Student: The target is the plastid lipid-associated protein/fibrillin conserved domain-containing protein from Eurotiomycetidae.

Target sequence: MSSASPLQIAASIAAAKVRSRISRTSHSRYPWLFISPESKDDVRSVVQTWLSDKGVLEQVSREINTTSSADLSHRVEEFYPIVWTGRPGILKTPFPGKTLVIVGLEYVNSDNGLPHLSKTELFAGDFILVSGDQDLQFSNKGGGTSLFIILKNEGQ

Starting minibinder: MITSKELRNYYSRGELRSLVEFGFEEGFSAEEIVNDLKDYFPVDFIIEVIKEYEERKRKEAEQ

Computed backbone of the complex, before any changes:
């Protein structure tokens, strides 16, 4: 793409804001950090842009059987940025009964903390849906930033 | 702006359980796990989940 999409732009701006917070709390004993509650404001525009993106709605509706953007918006239970710490290990089924959306806020791959998933990399604004009933496996280095969006399953 | 971090900290017992299990598997003490997670989950919830883990492990060891 010769020009950045609205979602890519929003993600990149959010990454800069999130990174300004992690310079003070870079160490963690877990595979990711929850950034301070104020960081939710850093990524709110990303979530709003994600919810309104036609490509997002098309992909998400195929994967979780939602039929409208209003339904998808209603399913958002929570969202927050995270920093991958690169702490290796497995988090066993951290979001049971939910769907986790991982949105790259910057380029991420396994070298900066992306867990082992069906995609091996995400560019800023790219996303993947992960069943909350699956384990998250982490390896090696961290420092990458992503956005978690937690979706309720239908009927919740 | 919502100011209560406790609302965000309540959204998944499964998430807390998996972080507590991760901590113990890494060799962290219960006190360390509480200190690591108290800014994201209510302390009494963390303690409840730790107690559940410790009871499960005790039962496994008793055979």
């Amino acid at each position: 793409m010769s020009s950045a999409s609205p979602l890519q732009i929003a993600a990149s701006i959010a990454a800069a804001k999130v990174r300004s917070r992690i310079s003070r709390t870079s160490h963690s004993r877990y595979p990711w950090l929850f950034i301070s509650p104020e960081s939710k404001d850093d990524v709110r525009s990303v979530v709003q842009t994600w919810l309104s993106d036609k490509g997002v709605l098309e992909q998400v509706s195929r994967e979780i059987n939602t039929t409208s953007s209003a339904d998808l918006s209603h399913r958002v239970e929570e969202f927050y940025p995270i920093v991958w710490t690169g702490r290796p290990g497995i988090l066993k089924t951290p979001f049971p009964g939910k769907t986790l959306v991982i949105v790259g806020l910057e380029y991420v791959n396994s070298d900066n903390g992306l867990p082992h998933l069906s995609k091996t990399e995400l560019f800023a604004g790219d996303f993947i849906l992960v069943s909350g009933d699956q384990d998250l496996q982490f390896s090696n280095k961290g420092g990458g930033t992503s956005l978690f969006i937690i979706l309720k399953n239908e009927g919740q | 702006m919502i100011t209560s971090k406790e609302l965000r900290n309540y959204y998944s017992r499964g998430e807390l359980r998996s972080l507590v299990e991760f901590g113990f598997e890494e060799g962290f003490s219960a006190e360390e796990i509480v200190n690591d997670l108290k800014d994201y989950f209510p302390v009494d919830f963390i303690i409840e989940v730790i107690k559940e883990y410790e009871e499960r492990k005790r039962k496994e060891a008793e055979q």

Tutor: Every structure and binding outcome here is computed, not measured.

Student: True or false: Y11R/F22E/E26K/E32N is predicted to bind less tightly than the starting design.

Tutor: True, far less, with no reliable pose. In helix 2, binder Phe22 originally packs against target Tyr30, Pro31, Arg87 and Leu91, while binder Glu26 and Glu32 form salt bridges with target Arg87 and Arg29. Giving up an aromatic anchor and both charge pairs is probably too much.

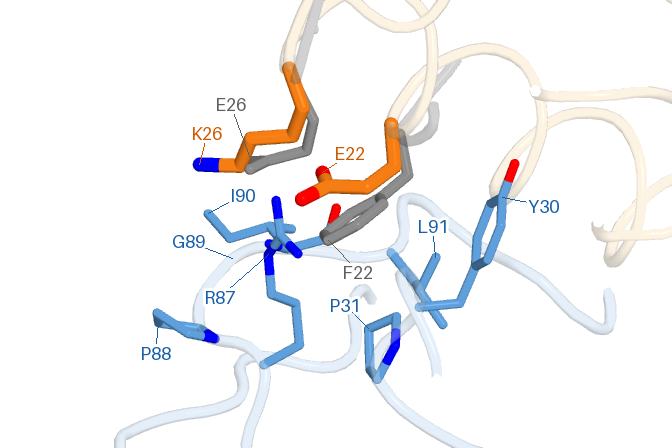
F22E/E26K overlaid on the earlier pose near target Tyr30, Pro31, Arg87 and Leu91, with old side chains gray, new ones orange and target residues blue. Dashes in these pictures mark polar contacts in a single prediction; the description keeps to bonds found in a majority of the models.

Student: Is S18W/D36W a predicted improvement or regression?

Tutor: A large regression, again without a dependable pose. Binder Asp36, in helix 3, loses its salt bridge to target Arg29 and hydrogen bond to Tyr30. Tryptophan may also be too bulky at binder position 18, in helix 2 beside target Leu91 and Pro94.

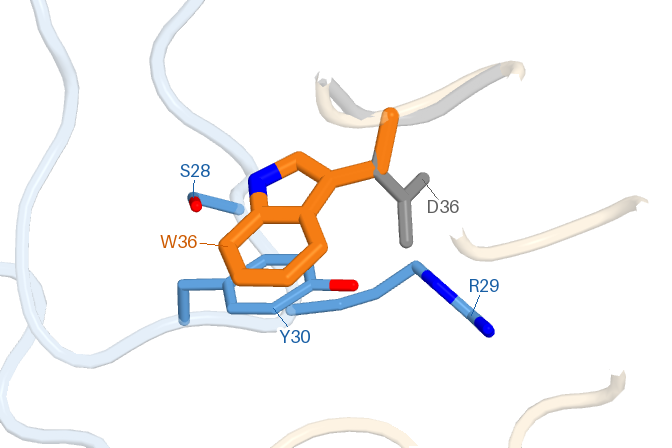
D36W overlaid on the earlier pose beside target Ser28, Arg29 and Tyr30.

Student: Briefly: E25Q/F28Y and predicted binding?

Tutor: It improves, making this mutant the incumbent. The binder's loop residue Tyr28 keeps phenylalanine's packing on target Arg29 and Tyr30, and adds hydrogen bonds to Arg87 and the Arg29 backbone. Binder Gln25 only grazes the target, so the new hydroxyl is a plausible, unproven cause.

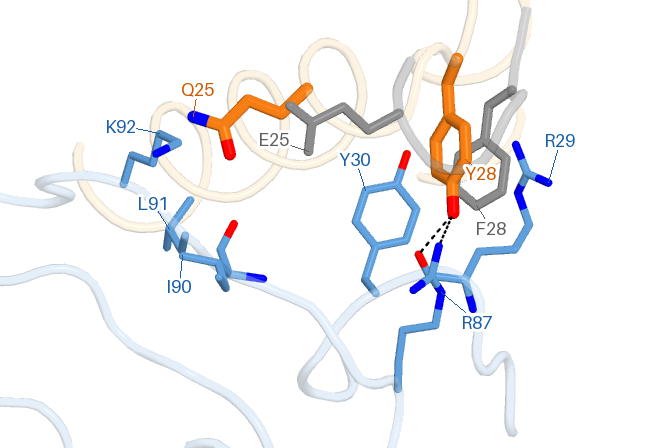
F28Y/E25Q with target Arg29, Tyr30, Arg87 and Ile90 to Lys92.

Student: What is the expected outcome of S12G/E15D/D36E/L37Q?

Tutor: Probably unchanged binding, so the incumbent stays. The pose shifts: binder residue 15 leaves target Trp32 and Tyr80 for Pro94 and Pro96, Glu36 lacks aspartate's salt bridge, and Gln37 gives up leucine's packing on target Phe34. New hydrogen bonds elsewhere may compensate.

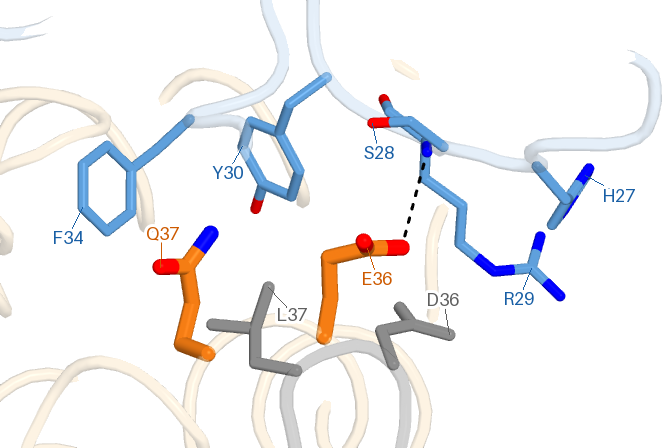
D36E/L37Q near target Arg29, Tyr30 and Phe34.

Student: True or false: E15N/E21Q is predicted to bind less tightly than the incumbent.

Tutor: False; more tightly, and it takes over. Both substitutions remove negative charge from helix 2. Binder Asn15 keeps the hydrogen bond to target Trp32 and packs on Phe34 and Tyr80. Binder Gln21 packs on target Leu91 and bonds to the Lys92 backbone, where glutamate hardly made contact. Neutral amides may suit these largely nonpolar surroundings.

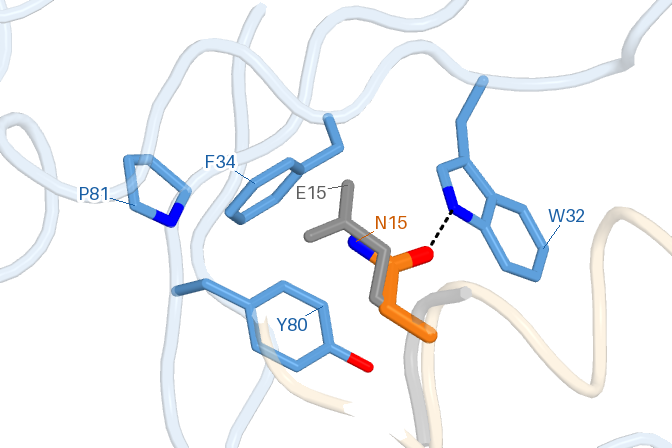
E15N among target Trp32, Phe34, Tyr80 and Pro81.

Student: Is S18V/D36E a predicted improvement or regression?

Tutor: A regression. Binder Val18 touches more of the target's nonpolar residues but loses serine's hydrogen bond to the Pro94 backbone; its branched shape may fit poorly. Binder Glu36 keeps the salt bridge to target Arg29 but drops the bond to Tyr30. Either could be responsible.

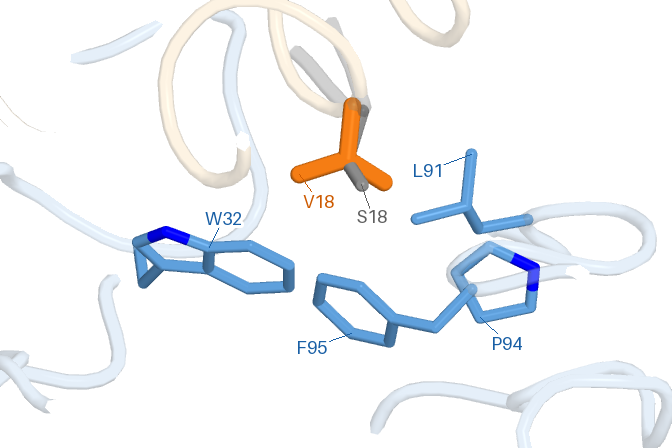
S18V with target Trp32, Leu91, Pro94 and Phe95.

Student: Briefly: Y10K/S12G/G14H/S18A and predicted binding?

Tutor: It improves, and this becomes the incumbent. In helix 2, binder His14 keeps glycine's backbone bond to target Glu78, adds a hydrogen bond to Glu77, and packs on Phe95 and Ile150. Binder Ala18 fits against target Trp32, Pro94 and Phe95 without serine's hydrogen bond. Binder residues 13 and 15 gain backbone bonds to the target's Glu78 and Tyr80, while 10 and 12 lose hydrogen bonds. Histidine filling empty space is an appealing explanation, but it isn't isolated.

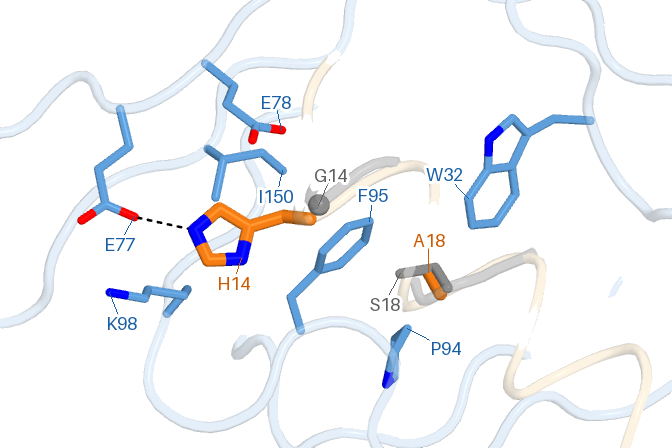
G14H/S18A with target Trp32, Glu77, Glu78, Pro94, Phe95 and Ile150.

Student: What is the expected outcome of H14Y/D36S?

Tutor: Probably no real change, so the incumbent holds. Binder Tyr14 preserves histidine's contacts and also bonds to target Lys98. Binder Ser36 still bonds to target Tyr30 but loses the Arg29 salt bridge. The effects may cancel, or both may be small.

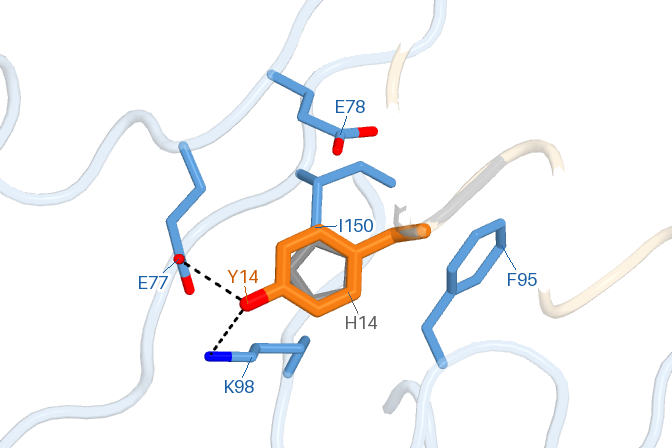
H14Y with target Glu77, Glu78, Phe95, Lys98 and Ile150.

Student: True or false: K10M/R13S/F22T/E32D is predicted to bind less tightly than the incumbent.

Tutor: True, by a wide margin. Binder Thr22 retains only target Tyr30 of phenylalanine's partners, and the shorter Asp32, in helix 3, loses the salt bridge to target Arg29. Those losses probably outweigh the extra bond from binder Ser13 to target Glu78.

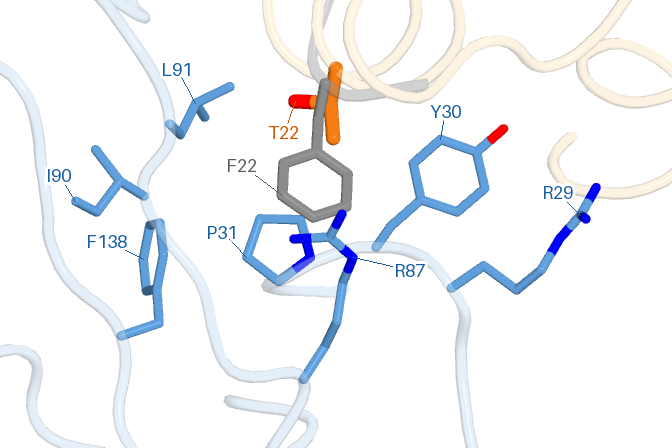
F22T with target Tyr30, Pro31, Arg87 and Leu91.

Student: Is K10E/A18D a predicted improvement or regression?

Tutor: A large regression. Binder Glu10, from helix 1, lies near the like-charged target Glu77. Binder Asp18 puts a charge against target Trp32 and Leu91, losing alanine's packing on Pro94 and Phe95. Both look unfavorable, and the backbone bonds from binder residues 13 to 15 disappear.

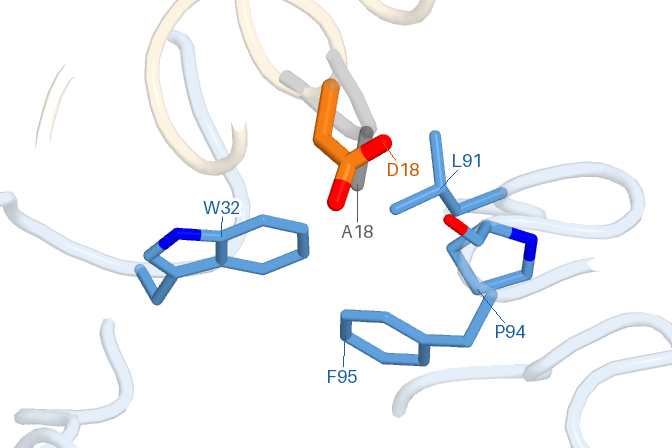
A18D with target Trp32, Leu91, Pro94 and Phe95.

Student: Briefly: R13G/H14F/L19F/F22I and predicted binding?

Tutor: It weakens. Binder Phe19 adds contact with target Phe34, but Phe14 cannot make histidine's hydrogen bond to target Glu77, and Ile22 no longer reaches target Arg87. Glycine might also loosen the start of helix 2.

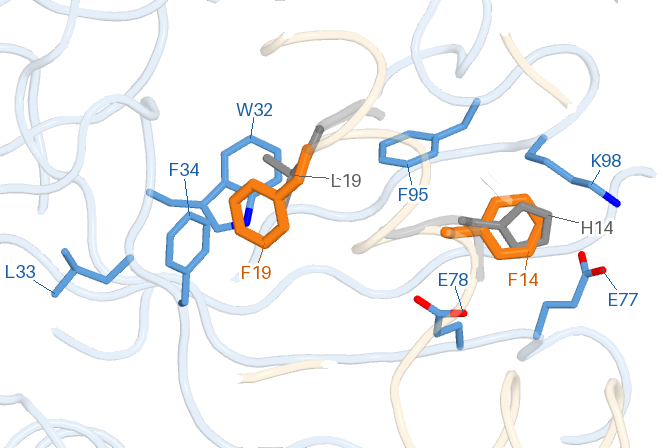
H14F/L19F with target Trp32, Phe34, Glu77, Glu78 and Phe95.

Student: What is the expected outcome of G23N/F41Q?

Tutor: Probably diminished binding. Binder Asn23, in helix 2, gains hydrogen bonds to target Arg29 and Tyr30, but binder Tyr28 loses contacts with both, suggesting competition for space. The binder's loop residue Gln41 also surrenders phenylalanine's packing on target Phe34.

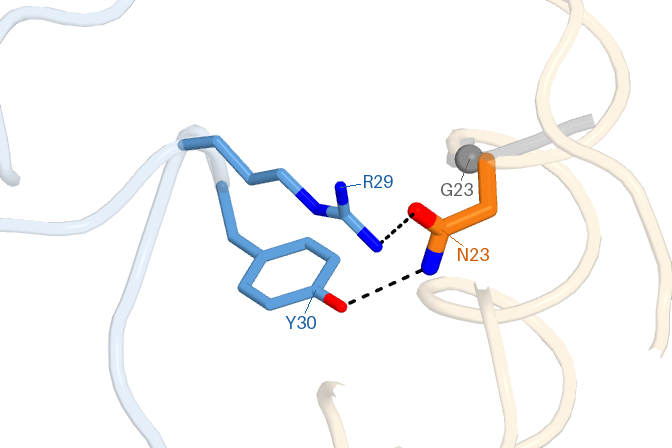
G23N beside target Arg29 and Tyr30.

Student: True or false: N15F/F41I is predicted to bind less tightly than the incumbent.

Tutor: True. Binder Phe15 packs widely, including on target Phe95, Phe148 and Ile150, but lacks asparagine's bonds to Trp32 and the Tyr80 backbone. Binder Ile41 still packs on target Phe34. Perhaps the extra nonpolar contact cannot repay those bonds.

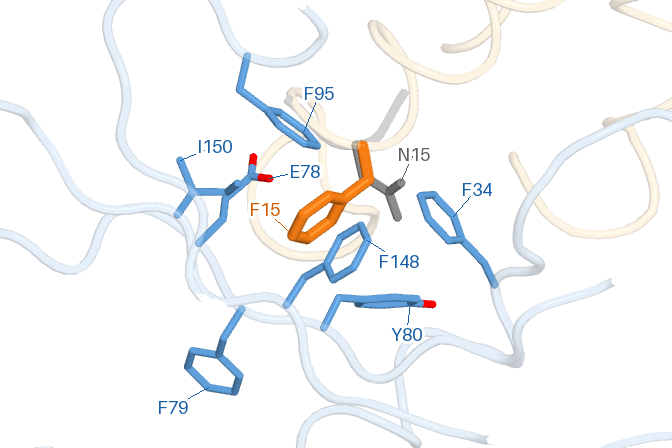
N15F among target Phe34, Tyr80, Phe95, Phe148 and Ile150.

Student: Is Q21D/I33Q/L37A/F41E a predicted improvement or regression?

Tutor: A large regression. Binder Asp21 loses glutamine's bonds to the target's Lys92 and Thr93 backbone, while binder Ala37 and Glu41 abandon packing on target Tyr30 and Phe34. A new hydrogen bond from binder Gln33 to target Tyr30 apparently cannot offset this.

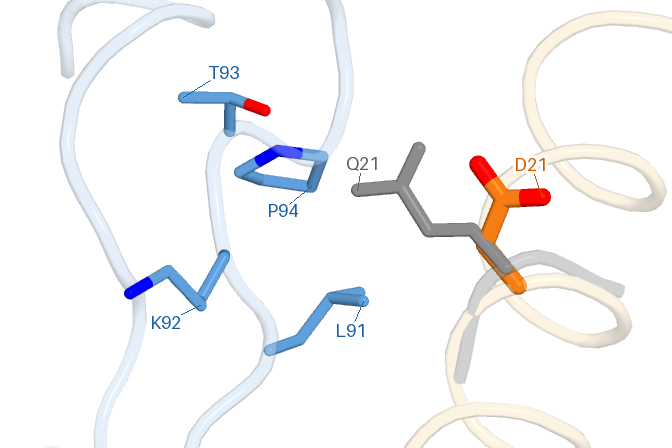
Q21D beside target Leu91, Lys92, Thr93 and Pro94.

Student: Briefly: N15M/A18Y/Q21E/F22L and predicted binding?

Tutor: It falls sharply, and no trustworthy pose emerges. The helix 2 face loses two hydrogen-bonding amides and its phenylalanine. Tyrosine may also overcrowd the space binder Ala18 occupies against target Trp32, Pro94 and Phe95.

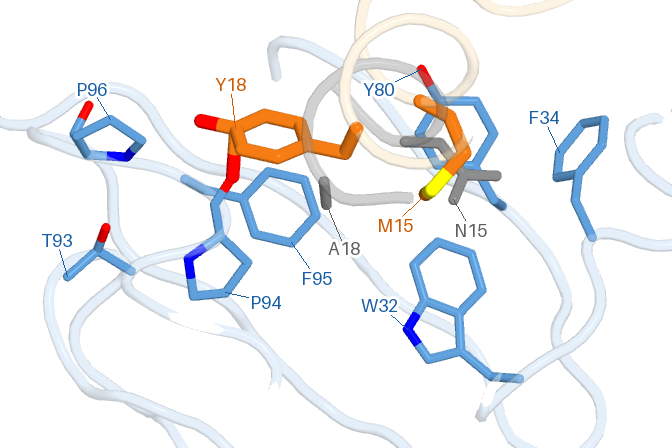
N15M/A18Y overlaid on the earlier pose near target Trp32, Tyr80, Pro94 and Phe95.

Student: What is the expected outcome of N15M/I33F?

Tutor: Probably weaker binding. Binder Phe33, in helix 3, packs on target Tyr30, which isoleucine only brushed. Binder Met15 reaches target Phe95 and Phe148 but, like phenylalanine there, loses the bonds to Trp32 and Tyr80, again suggesting a preference for a polar residue.

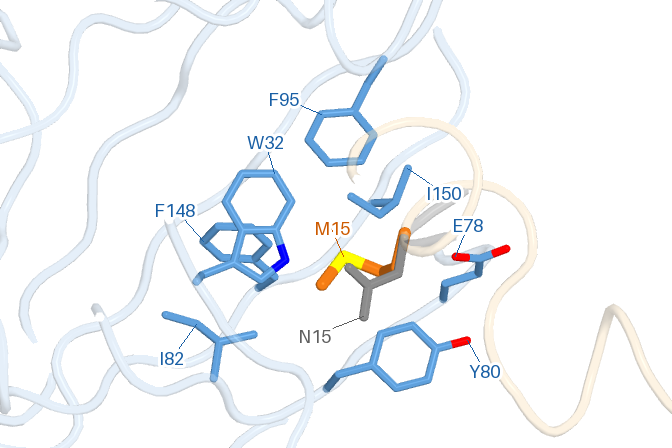
N15M among target Trp32, Glu78, Tyr80, Phe95 and Phe148.

Student: Which design comes out best, and what does this target want?

Tutor: The best carries E25Q/F28Y, E15N/E21Q and Y10K/S12G/G14H/S18A, and is predicted to bind far better than the start.

Its sequence: MITSKELRNKYGRHNLRALVQFGFQEGYSAEEIVNDLKDYFPVDFIIEVIKEYEERKRKEAEQ

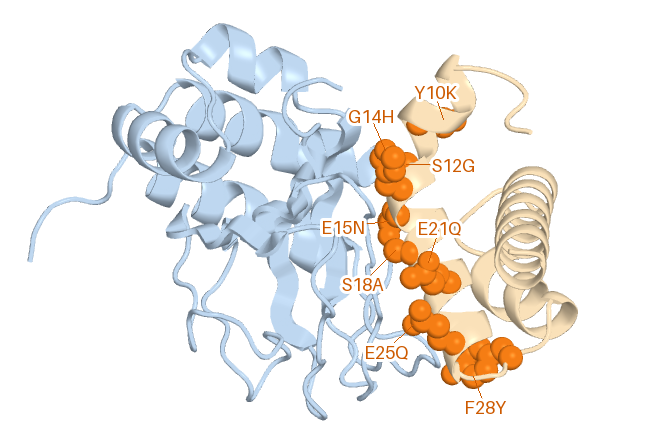
The final complex, with the target pale blue, the binder pale orange and side chains that differ from the start as orange spheres.

Tutor: Substitutions always came in groups, so individual preferences are inferences. Along binder helix 2, the predictions favor a hydrogen-bonding ring at 14 for target Glu77, asparagine at 15 for Trp32 and Tyr80, and a small residue at 18 against Trp32, Pro94 and Phe95. They favor glutamine at 21 for the target's Lys92 backbone and phenylalanine at 22 against Tyr30, Pro31, Arg87 and Leu91.

Around the target's Arg29, Tyr30 and Arg87, they favor binder Tyr28 and acids at 26 and 32, with Asp36 apparently more negotiable. Binder Leu37 and Phe41 supply nonpolar cover for target Tyr30 and Phe34. They disfavor bulk or charge at binder position 18, acids at 10 or 21, smaller residues at 22, and trading the hydrogen bonds at 14 and 15 for nonpolar contact.